A glutamate on one of the target's helices sits at the center of this site, where the binder meets it with both hydrogen bonds and close packing. The target is a DUF6362 domain-containing protein from the Bathymodiolus platifrons methanotrophic gill symbiont, and the binder is a nanobody of 113 residues. All structures and binding outcomes here are computed, and none has been checked by experiment.

Target sequence: MSWTEKMVAERFEACVKTLRKLPAVRMGGYVSAWPDIVYTPKEINRQEPKPIRFTALPDEITRMEETLTWIHWVNEAERHLIWLRAYRVPWRVVARKTGVPRTSAQRYWEEALRKIARCLEAERNAA

Starting nanobody: QVQLQESGGGLVQAGGSLRLSCAASGNSLDLLLMGWYRQAPGKEREFVAAIALLGTTVYADSVKGRFTISRDNAKNTVYLQMNSLKPEDTAVYYCASILSDYWGQGTQVTVSS

Modelled complex:
């Protein structure tokens, strides 16, 4: 019924799974401010995707696009934490990449998810 | 690199309409979520609207029902149709590649009473 931090986190994880199913060739060469983990060279270069498992379903794409719109409620630093954890980057690596102690990074990440959950609840109640 | 070029701003009377355009170039993943932000003098930049690649949209509450975001993927162009304009809509409007945090130079919209 109500949006929770866990539900928001799970939707971002699902968003990443769907992004990985999108063809890299159709999107061209990639140079971006996105975290490097969205396009890990080892995942692209070393593991051939099985054809059936790497086709995104229409419902997955719809949910991915809905989830993408949620990032407008949070700032750049919050988005970075959300994406790193959506890719399941271990907290020790998150702390190293951001220069923020592990406990603080976890707290900031939880606060960002809570902000999104509150915004989703506010939209639901206004409808 | 992402390059964004806004156009279509100008001076318009309250109640009027204006259509902004944003010509984009860059990596397709950088263009997955495109949108518009605005900044009035002395205020923080605020979200206006966003559109994902296949047409999923979201709007700020202050513009719902008056503004419509759209995109033409063949032209890599994003549009903001602004109807029923109010003086409060006066701002510099920025096109954004939201996932990549790239911004255009901005286009001025001035709504006179």
């Amino acid at each position: 019924m109500s949006w929770t931090e866990k539900m928001v986190a799970e939707r971002f994880e699902a968003c990443v799974k769907t992004l990985r199913k999108l063809p890299a060739v159709r999107m061209g060469g990639y140079v971006s401010a996105w975290p490097d983990i969205v396009y890990t060279p080892k995942e692209i270069n070393r593991q051939e995707p099985k054809p059936i498992r790497f086709t995104a379903l229409p419902d997955e794409i719809t949910r991915m696009e809905e989830t993408l719109t949620w990032i407008h409620w949070v700032n750049e630093a919050e988005r970075h934490l959300i994406w790193l954890r959506a890719y399941r980057v271990p907290w020790r690596v998150v702390a190293r990449k951001t220069g923020v102690p592990r406990t603080s990074a976890q707290r900031y990440w939880e606060e960002a998810l809570r902000k999104i959950a509150r915004c989703l609840e506010a939209e639901r109640n206004a409808a | 690199q992402v390059q964004l070029q806004e156009s279509g701003g100008g001076l318009v009377q309250a109640g009027g309409s204006l259509r902004l355009s944003c010509a984009a170039s860059g990596n397709s993943l950088d263009l997955l979520l495109m949108g518009w932000y605005r900044q009035a003098p002395g205020k923080e930049r605020e979200f206006v609207a966003a559109i994902a690649l296949l047409g999923t949209t979201v709007y700020a509450d202050s513009v719902k029902g008056r503004f419509t975001i759209s995109r033409d993927n063949a032209k890599n162009t994003v549009y903001l149709q602004m109807n029923s304009l109010k003086p409060e809509d006066t701002a510099v409007y920025y096109c954004a590649s939201i996932l990549s945090d790239y911004w255009g130079q901005g286009t001025q919209v001035t709504v006179s009473s």

Numbering runs sequentially along each chain and follows no antibody scheme. The glutamate is target E65, which faces the binder's CDR2 loop. Each step makes a mutation in the running best, initially the starting nanobody, and is compared with it.

## Step 1: L54→I

Binder L54, in CDR2, rests against target I61 and E65, and its backbone hydrogen-bonds to E65. Does L54→I damage predicted binding?

Result: It doesn't; predicted binding is about the same, and the leucine stays.

Isoleucine keeps the same contacts, as suits a hydrophobic residue of equal size. Elsewhere, binder L53 gains a backbone hydrogen bond to target E65, while binder Y37 loses its hydrogen bond to target R79.

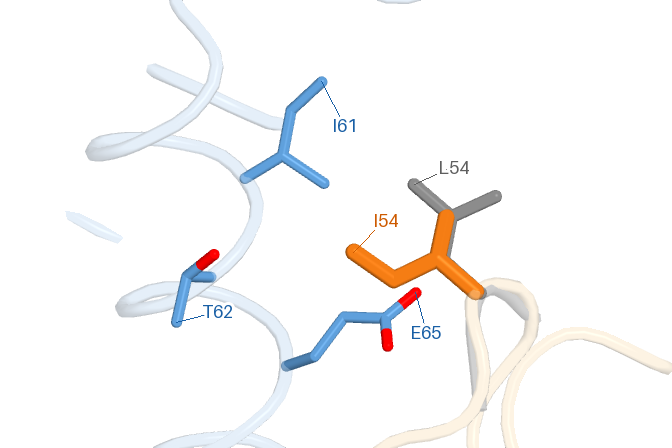
L54→I beside target I61, T62 and E65, with the old side chain in gray, the new one in orange and target residues in blue. Throughout, dashed lines are the polar contacts of just the one model drawn; the text follows the consensus of the predictions, so the two can differ.

## Step 2: L53→I

The neighboring binder L53 only grazes target E65. Is there any predicted binding penalty from L53→I?

Result: None to speak of, and no bonus either. The running best is unchanged.

Isoleucine touches E65 just as lightly, so the side chain's branching seems to matter little here.

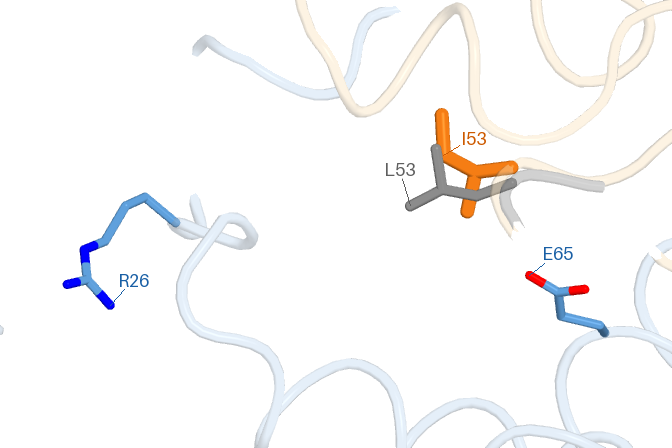
L53→I with target R26 and E65.

## Step 3: T56→S

Binder T56, also in CDR2, hydrogen-bonds to target E65 through both backbone and side chain, and lies against E65 and E66. Does T56→S enhance binding in the model?

Result: No, it reduces predicted binding, and threonine is kept.

The variant cannot be placed reliably on the target. Serine retains the hydroxyl but lacks threonine's methyl group, which may supply packing and hold the hydroxyl toward E65.

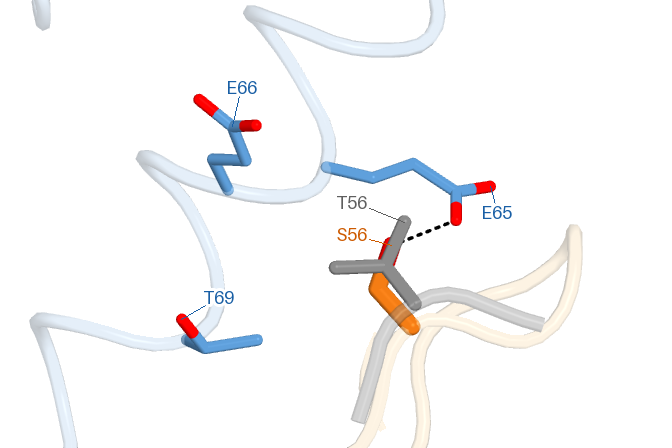
T56→S with target E65, E66 and T69.

## Step 4: N27→V

Binder N27, in CDR1, brushes target G28, G29, V31 and Y39. Would the N27→V variant be a stronger or a weaker candidate for binding?

Result: Much weaker, the prediction suggests, so it is dropped.

No dependable binding arrangement emerges. Such faint contacts do not explain so large a loss, though valine's branching near the backbone might disturb the loop's shape.

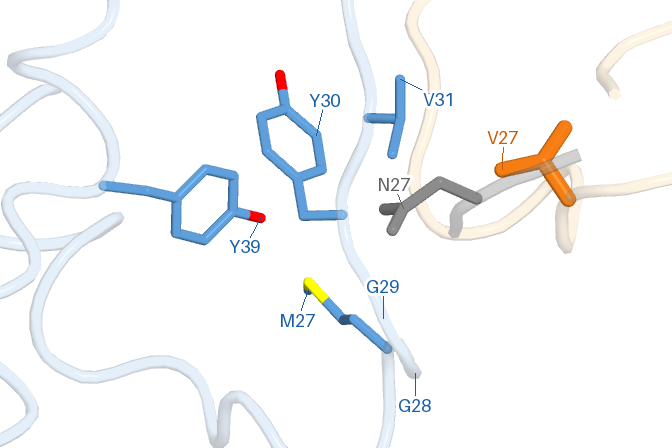
N27→V laid onto the earlier design's pose, near target G28, G29, V31 and Y39.

## Step 5: L33→W

Binder L33, in CDR1, nestles against target L68, T69 and I71, a largely hydrophobic helical patch. Does L33→W harm modeled binding?

Result: It does; predicted binding suffers badly, and leucine remains.

The model finds no convincing fit for this variant. Tryptophan is hydrophobic too, but its double ring is probably too bulky for the space against the helix.

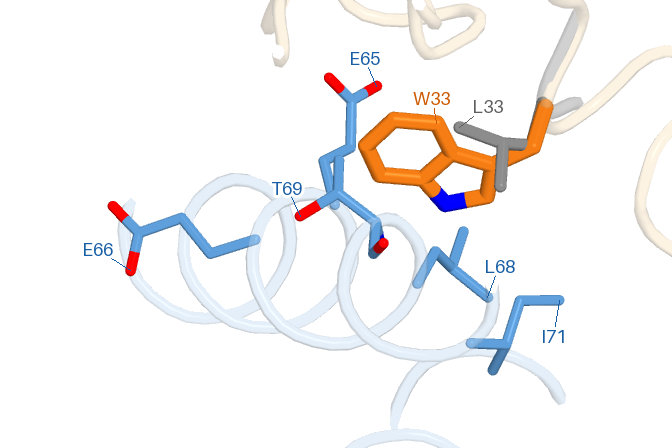
L33→W laid onto the earlier design's pose, near target L68, T69 and I71.

## Step 6: S100→E

Binder S100, in CDR3, makes glancing contact with target S32, A33 and W34. Does S100→E carry any predicted penalty?

Result: No clear penalty, and no bonus. The mutation is not adopted.

The glutamate finds no lasting partner on the target. It likely faces solvent, where a charge is easily accommodated but adds little.

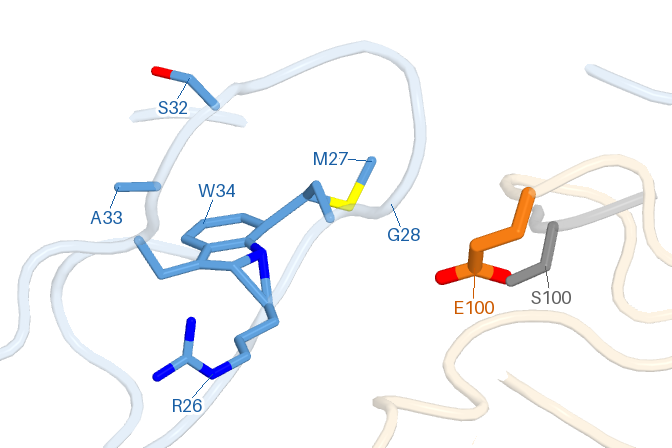
S100→E with target R26, S32, A33 and W34.

## Step 7: A52→F

Binder A52, in CDR2, sits directly against target E65. Is the A52→F variant expected to enhance binding?

Result: No, predicted binding falls sharply, and alanine stays.

The binder's placement becomes uncertain. Alanine's methyl group already reaches the target, so a phenyl ring may push CDR2 away from E65.

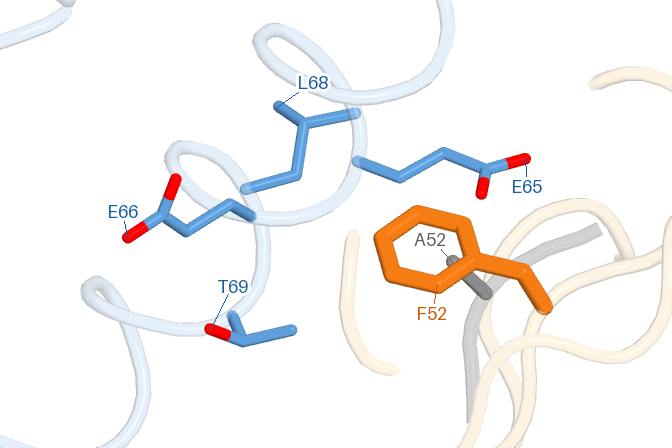
A52→F with target E65, E66, L68 and T69.

## Step 8: L33→N

Binder L33 still lies on target L68, T69 and I71. Would L33→N make a stronger or a weaker candidate?

Result: Far weaker, by the computed estimate. It is set aside.

Again there is no trustworthy pose. Asparagine is close to leucine in size, but its amide is costly to bury without hydrogen-bond partners. Together with the tryptophan result, this suggests that the position needs both moderate size and hydrophobic character.

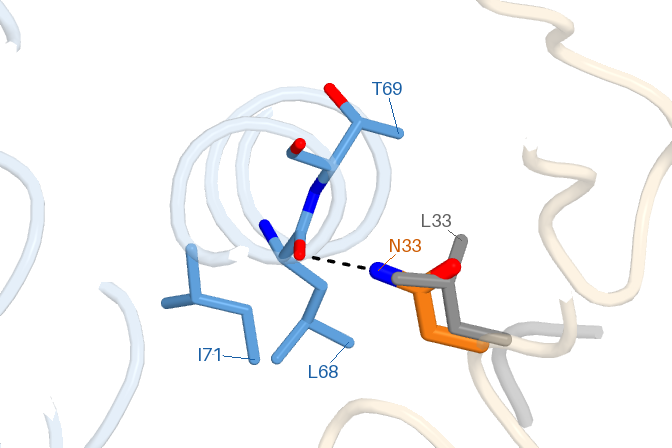
L33→N with target L68, T69 and I71.

## Step 9: A52→N

Binder A52 touches target E65, whose carboxylate could in principle accept a hydrogen bond from an amide. Does A52→N damage predicted binding?

Result: It does, severely, and the running best keeps its alanine.

The model cannot settle on a bound arrangement. Phenylalanine and asparagine differ in polarity but both exceed alanine in size, which points to lack of room.

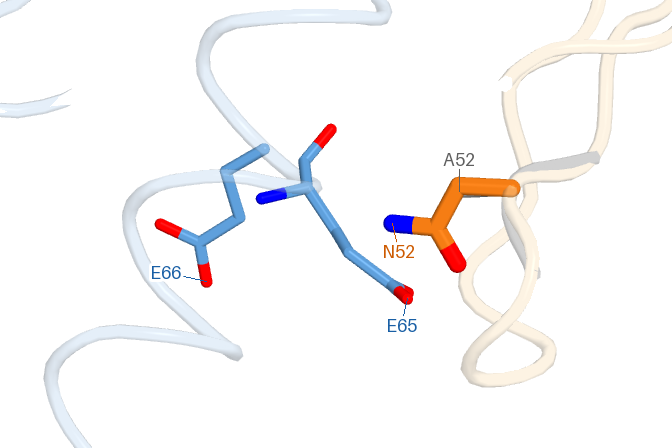
A52→N laid onto the earlier design's pose, near target E65 and E66.

## Step 10: L53→P

Binder L53 has only its light contact with target E65. Any computed binding penalty from L53→P?

Result: Yes, a heavy predicted penalty, so leucine is retained.

The variant has no well-defined position on the target. Since isoleucine is tolerated, the backbone is the likely cause: proline restricts it and removes the NH that could donate a hydrogen bond to E65.

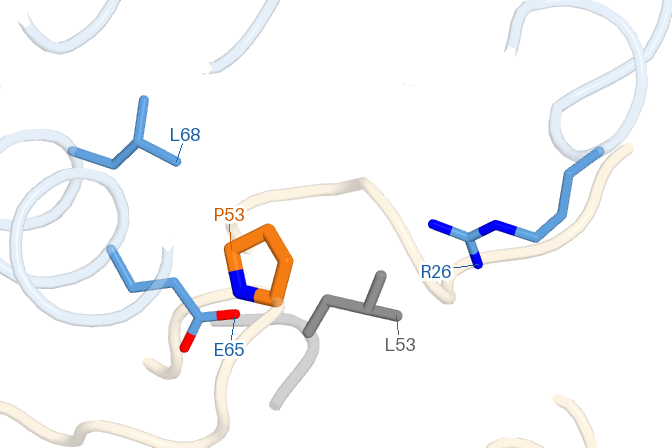
L53→P laid onto the earlier design's pose, near target R26, E65 and L68.

## Step 11: S28→L

Binder S28, in CDR1, has no consistent contact with the target. Does S28→L enhance modeled binding?

Result: Yes, it enhances predicted binding, and this variant becomes the running best.

The leucine meets target V25, the binder shifts, and binder L32 comes to rest against target L68. The gain plausibly comes from added hydrophobic contact, both at the mutation and through the adjusted pose.

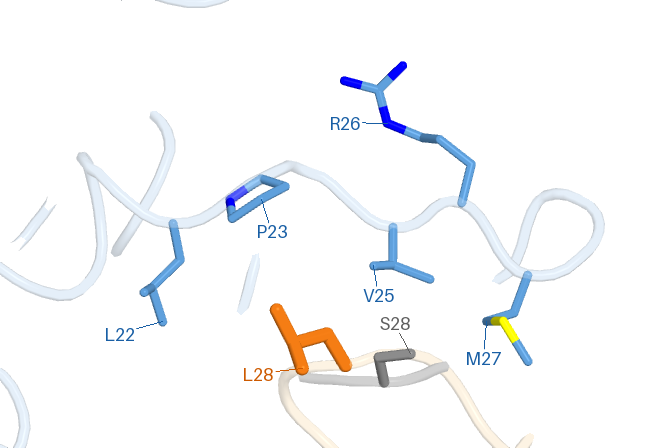
S28→L with target L22, P23, V25 and R26.

## Step 12: L29→G

Binder L29, in CDR1, begins against target Y30 and Y39, but in the running best it merely skims target L19. Would L29→G give a stronger or a weaker candidate?

Result: Neither; it seems about equivalent in the prediction, and is not carried forward.

Glycine holds no regular contact, the pose moves, and binder L32 leaves target L68. That removing the side chain costs so little suggests that leucine contributes little in this pose.

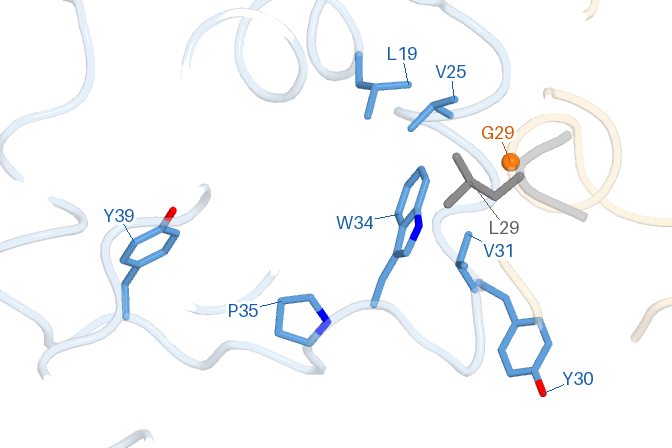
L29→G with target L19, V25, Y30 and Y39.

## Step 13: L54→F

Binder L54 still presses on target I61 and E65, with its backbone hydrogen bond to E65. Does L54→F hurt predicted binding?

Result: It doesn't; predicted binding improves, and the phenylalanine joins L28 in the running best.

The pose shifts, while the packing partners and hydrogen bond stay the same, so the contacts alone do not explain the gain. A broad ring may cover I61 and the carbon chain of E65 better than either leucine or isoleucine.

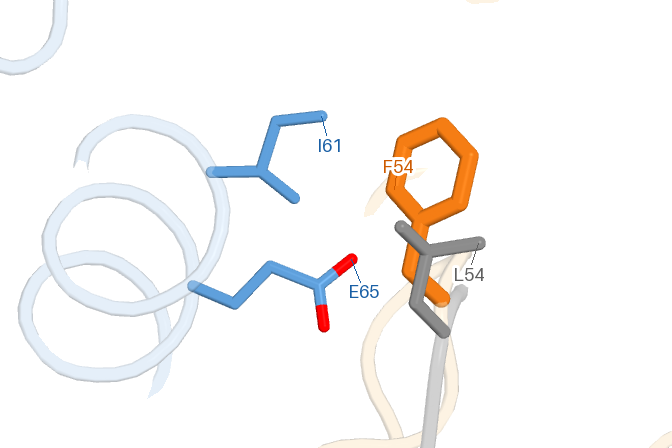
L54→F with target I61 and E65.

## Step 14: V58→N

Binder V58, in CDR2, lies against target T69 and H72. Is any binding penalty expected from V58→N?

Result: Yes, a large one is predicted. Valine stays.

Asparagine keeps the contact with T69 and trades packing against H72 for a hydrogen bond to it. Binder L99 also loses touch with target W34. The new bond apparently cannot repay the lost nonpolar contact and the cost of taking an amide out of water.

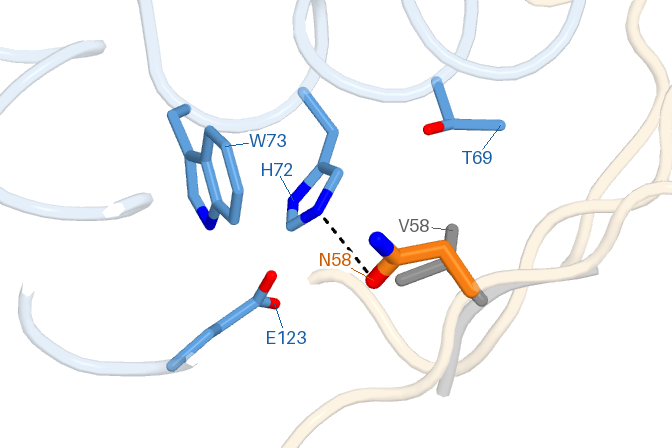
V58→N with target T69, H72 and W73.

## Step 15: L29→W

In the current pose, binder L29 leans on target W34. Does the L29→W variant enhance computed binding?

Result: Yes, predicted binding is better, and the tryptophan is carried forward with L28 and F54.

It lies against target A33 and W83. Binder F54 gains contact with the target's own F54, while binder L99 loses contact with target W34. The large ring probably reaches nonpolar surface that leucine and glycine cannot, which would explain why removing the side chain changes little while enlarging it helps.

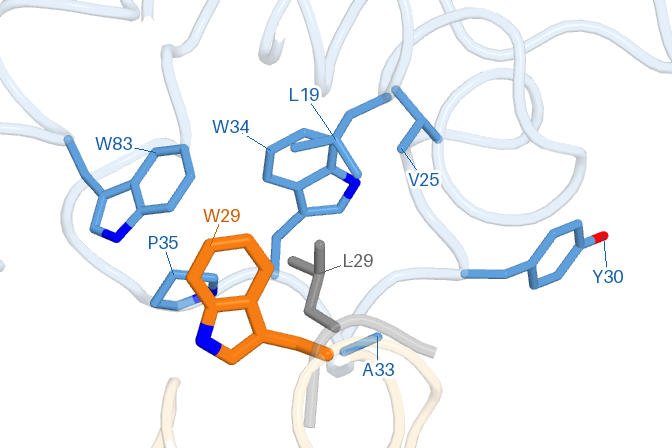
L29→W with target A33, W34 and W83.

## Step 16: T56→D

Binder T56 retains its hydrogen bonds to target E65 and its packing against E65 and E66. Would T56→D be a stronger or a weaker candidate?

Result: Much weaker, the model suggests, and it is discarded.

No credible complex is found. Aspartate gives up the donor hydroxyl and brings a negative charge toward the glutamates. Like serine it lacks the methyl group, and the added repulsion may explain its larger loss.

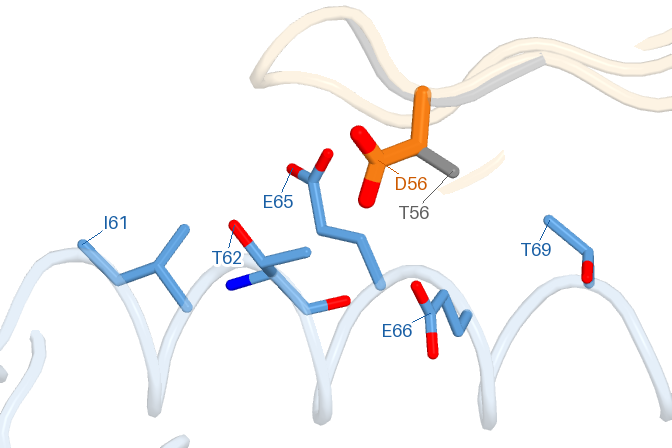
T56→D laid onto the earlier design's pose, near target E65, E66 and T69.

## Step 17: A52→Q

Binder A52 remains against target E65. Does A52→Q, with a longer and more flexible amide side chain than asparagine, damage predicted binding?

Result: It does; predicted binding drops steeply, and alanine is kept.

The bound position is again unresolved. Aromatic and polar replacements have all fared poorly, most likely because the gap fits only a very small residue.

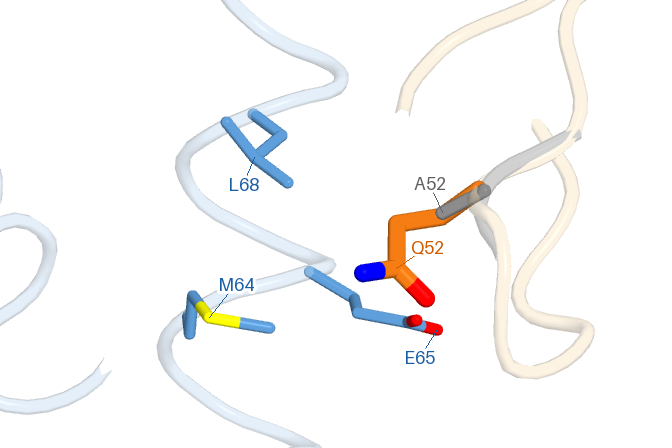
A52→Q laid onto the earlier design's pose, near target M64, E65 and L68.

## Step 18: N27→H

Binder N27 now has no persistent contact with the target. Any predicted penalty from N27→H?

Result: None evident, and no bonus either. The running best stands.

Histidine touches target A33, but the pose shifts and binder F54 parts from target F54, so gain and loss may cancel. Unlike valine, histidine is polar and does not branch next to the backbone, which may suit the loop. The two are tested in different designs, however, so the comparison is loose.

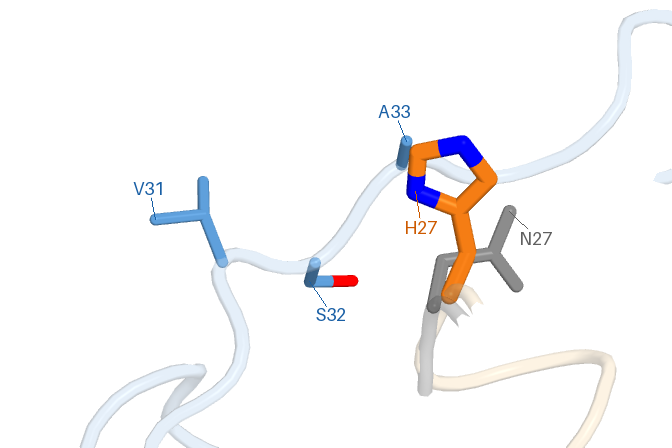
N27→H with target V31, S32 and A33.

## What this target wants from a binder

The best design overall carries S28→L, L54→F and L29→W. Its predicted binding is far better than the starting nanobody's, and its interface is modeled with confidence.

Final nanobody: QVQLQESGGGLVQAGGSLRLSCAASGNLWDLLLMGWYRQAPGKEREFVAAIALFGTTVYADSVKGRFTISRDNAKNTVYLQMNSLKPEDTAVYYCASILSDYWGQGTQVTVSS

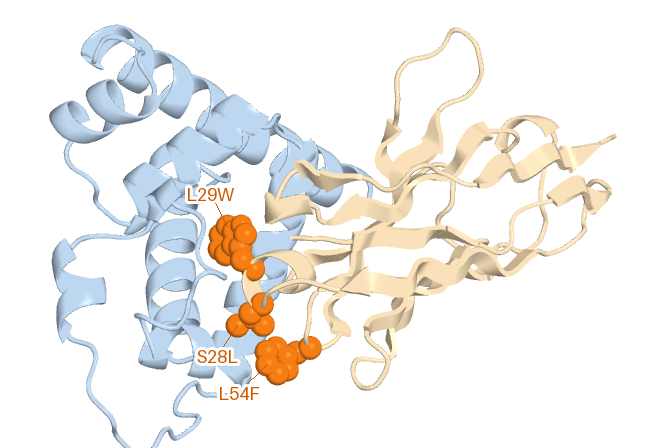
The whole final complex, with the target in pale blue, the binder in pale orange and the side chains that differ from the start as orange spheres.

The predictions favor a CDR2 fitted closely around target E65, with backbone hydrogen bonds from binder positions 53, 54 and 56. They favor a tiny alanine at 52, leucine or isoleucine at 53, and threonine at 56, which offers both a hydroxyl and a methyl group. Position 54 does best with an aromatic ring, which ends up against target I61, E65 and F54.

Along the same target helix, they favor moderately sized hydrophobic residues: binder L33 against target T69, and binder V58 against target T69 and H72. In CDR1 they reward more nonpolar bulk, with binder L28 finishing against target A24 and binder W29 against target A33 and W83.

Other contacts support the final model but are not tested by mutation. Binder L32 meets target L68, binder F47 meets target H72, and binder L99 meets target L68 and I71. Target R79 forms a hydrogen bond with the backbone of binder I98 and a salt bridge with binder D101, which also lies close to the like charge of target E76.

The predictions argue against larger residues at binder position 52, proline at 53, serine or aspartate at 56, asparagine at 33 or 58, tryptophan at 33 and valine at 27. Overall, they favor preserving the tight fit around target E65 and adding hydrophobic surface where there is room for it.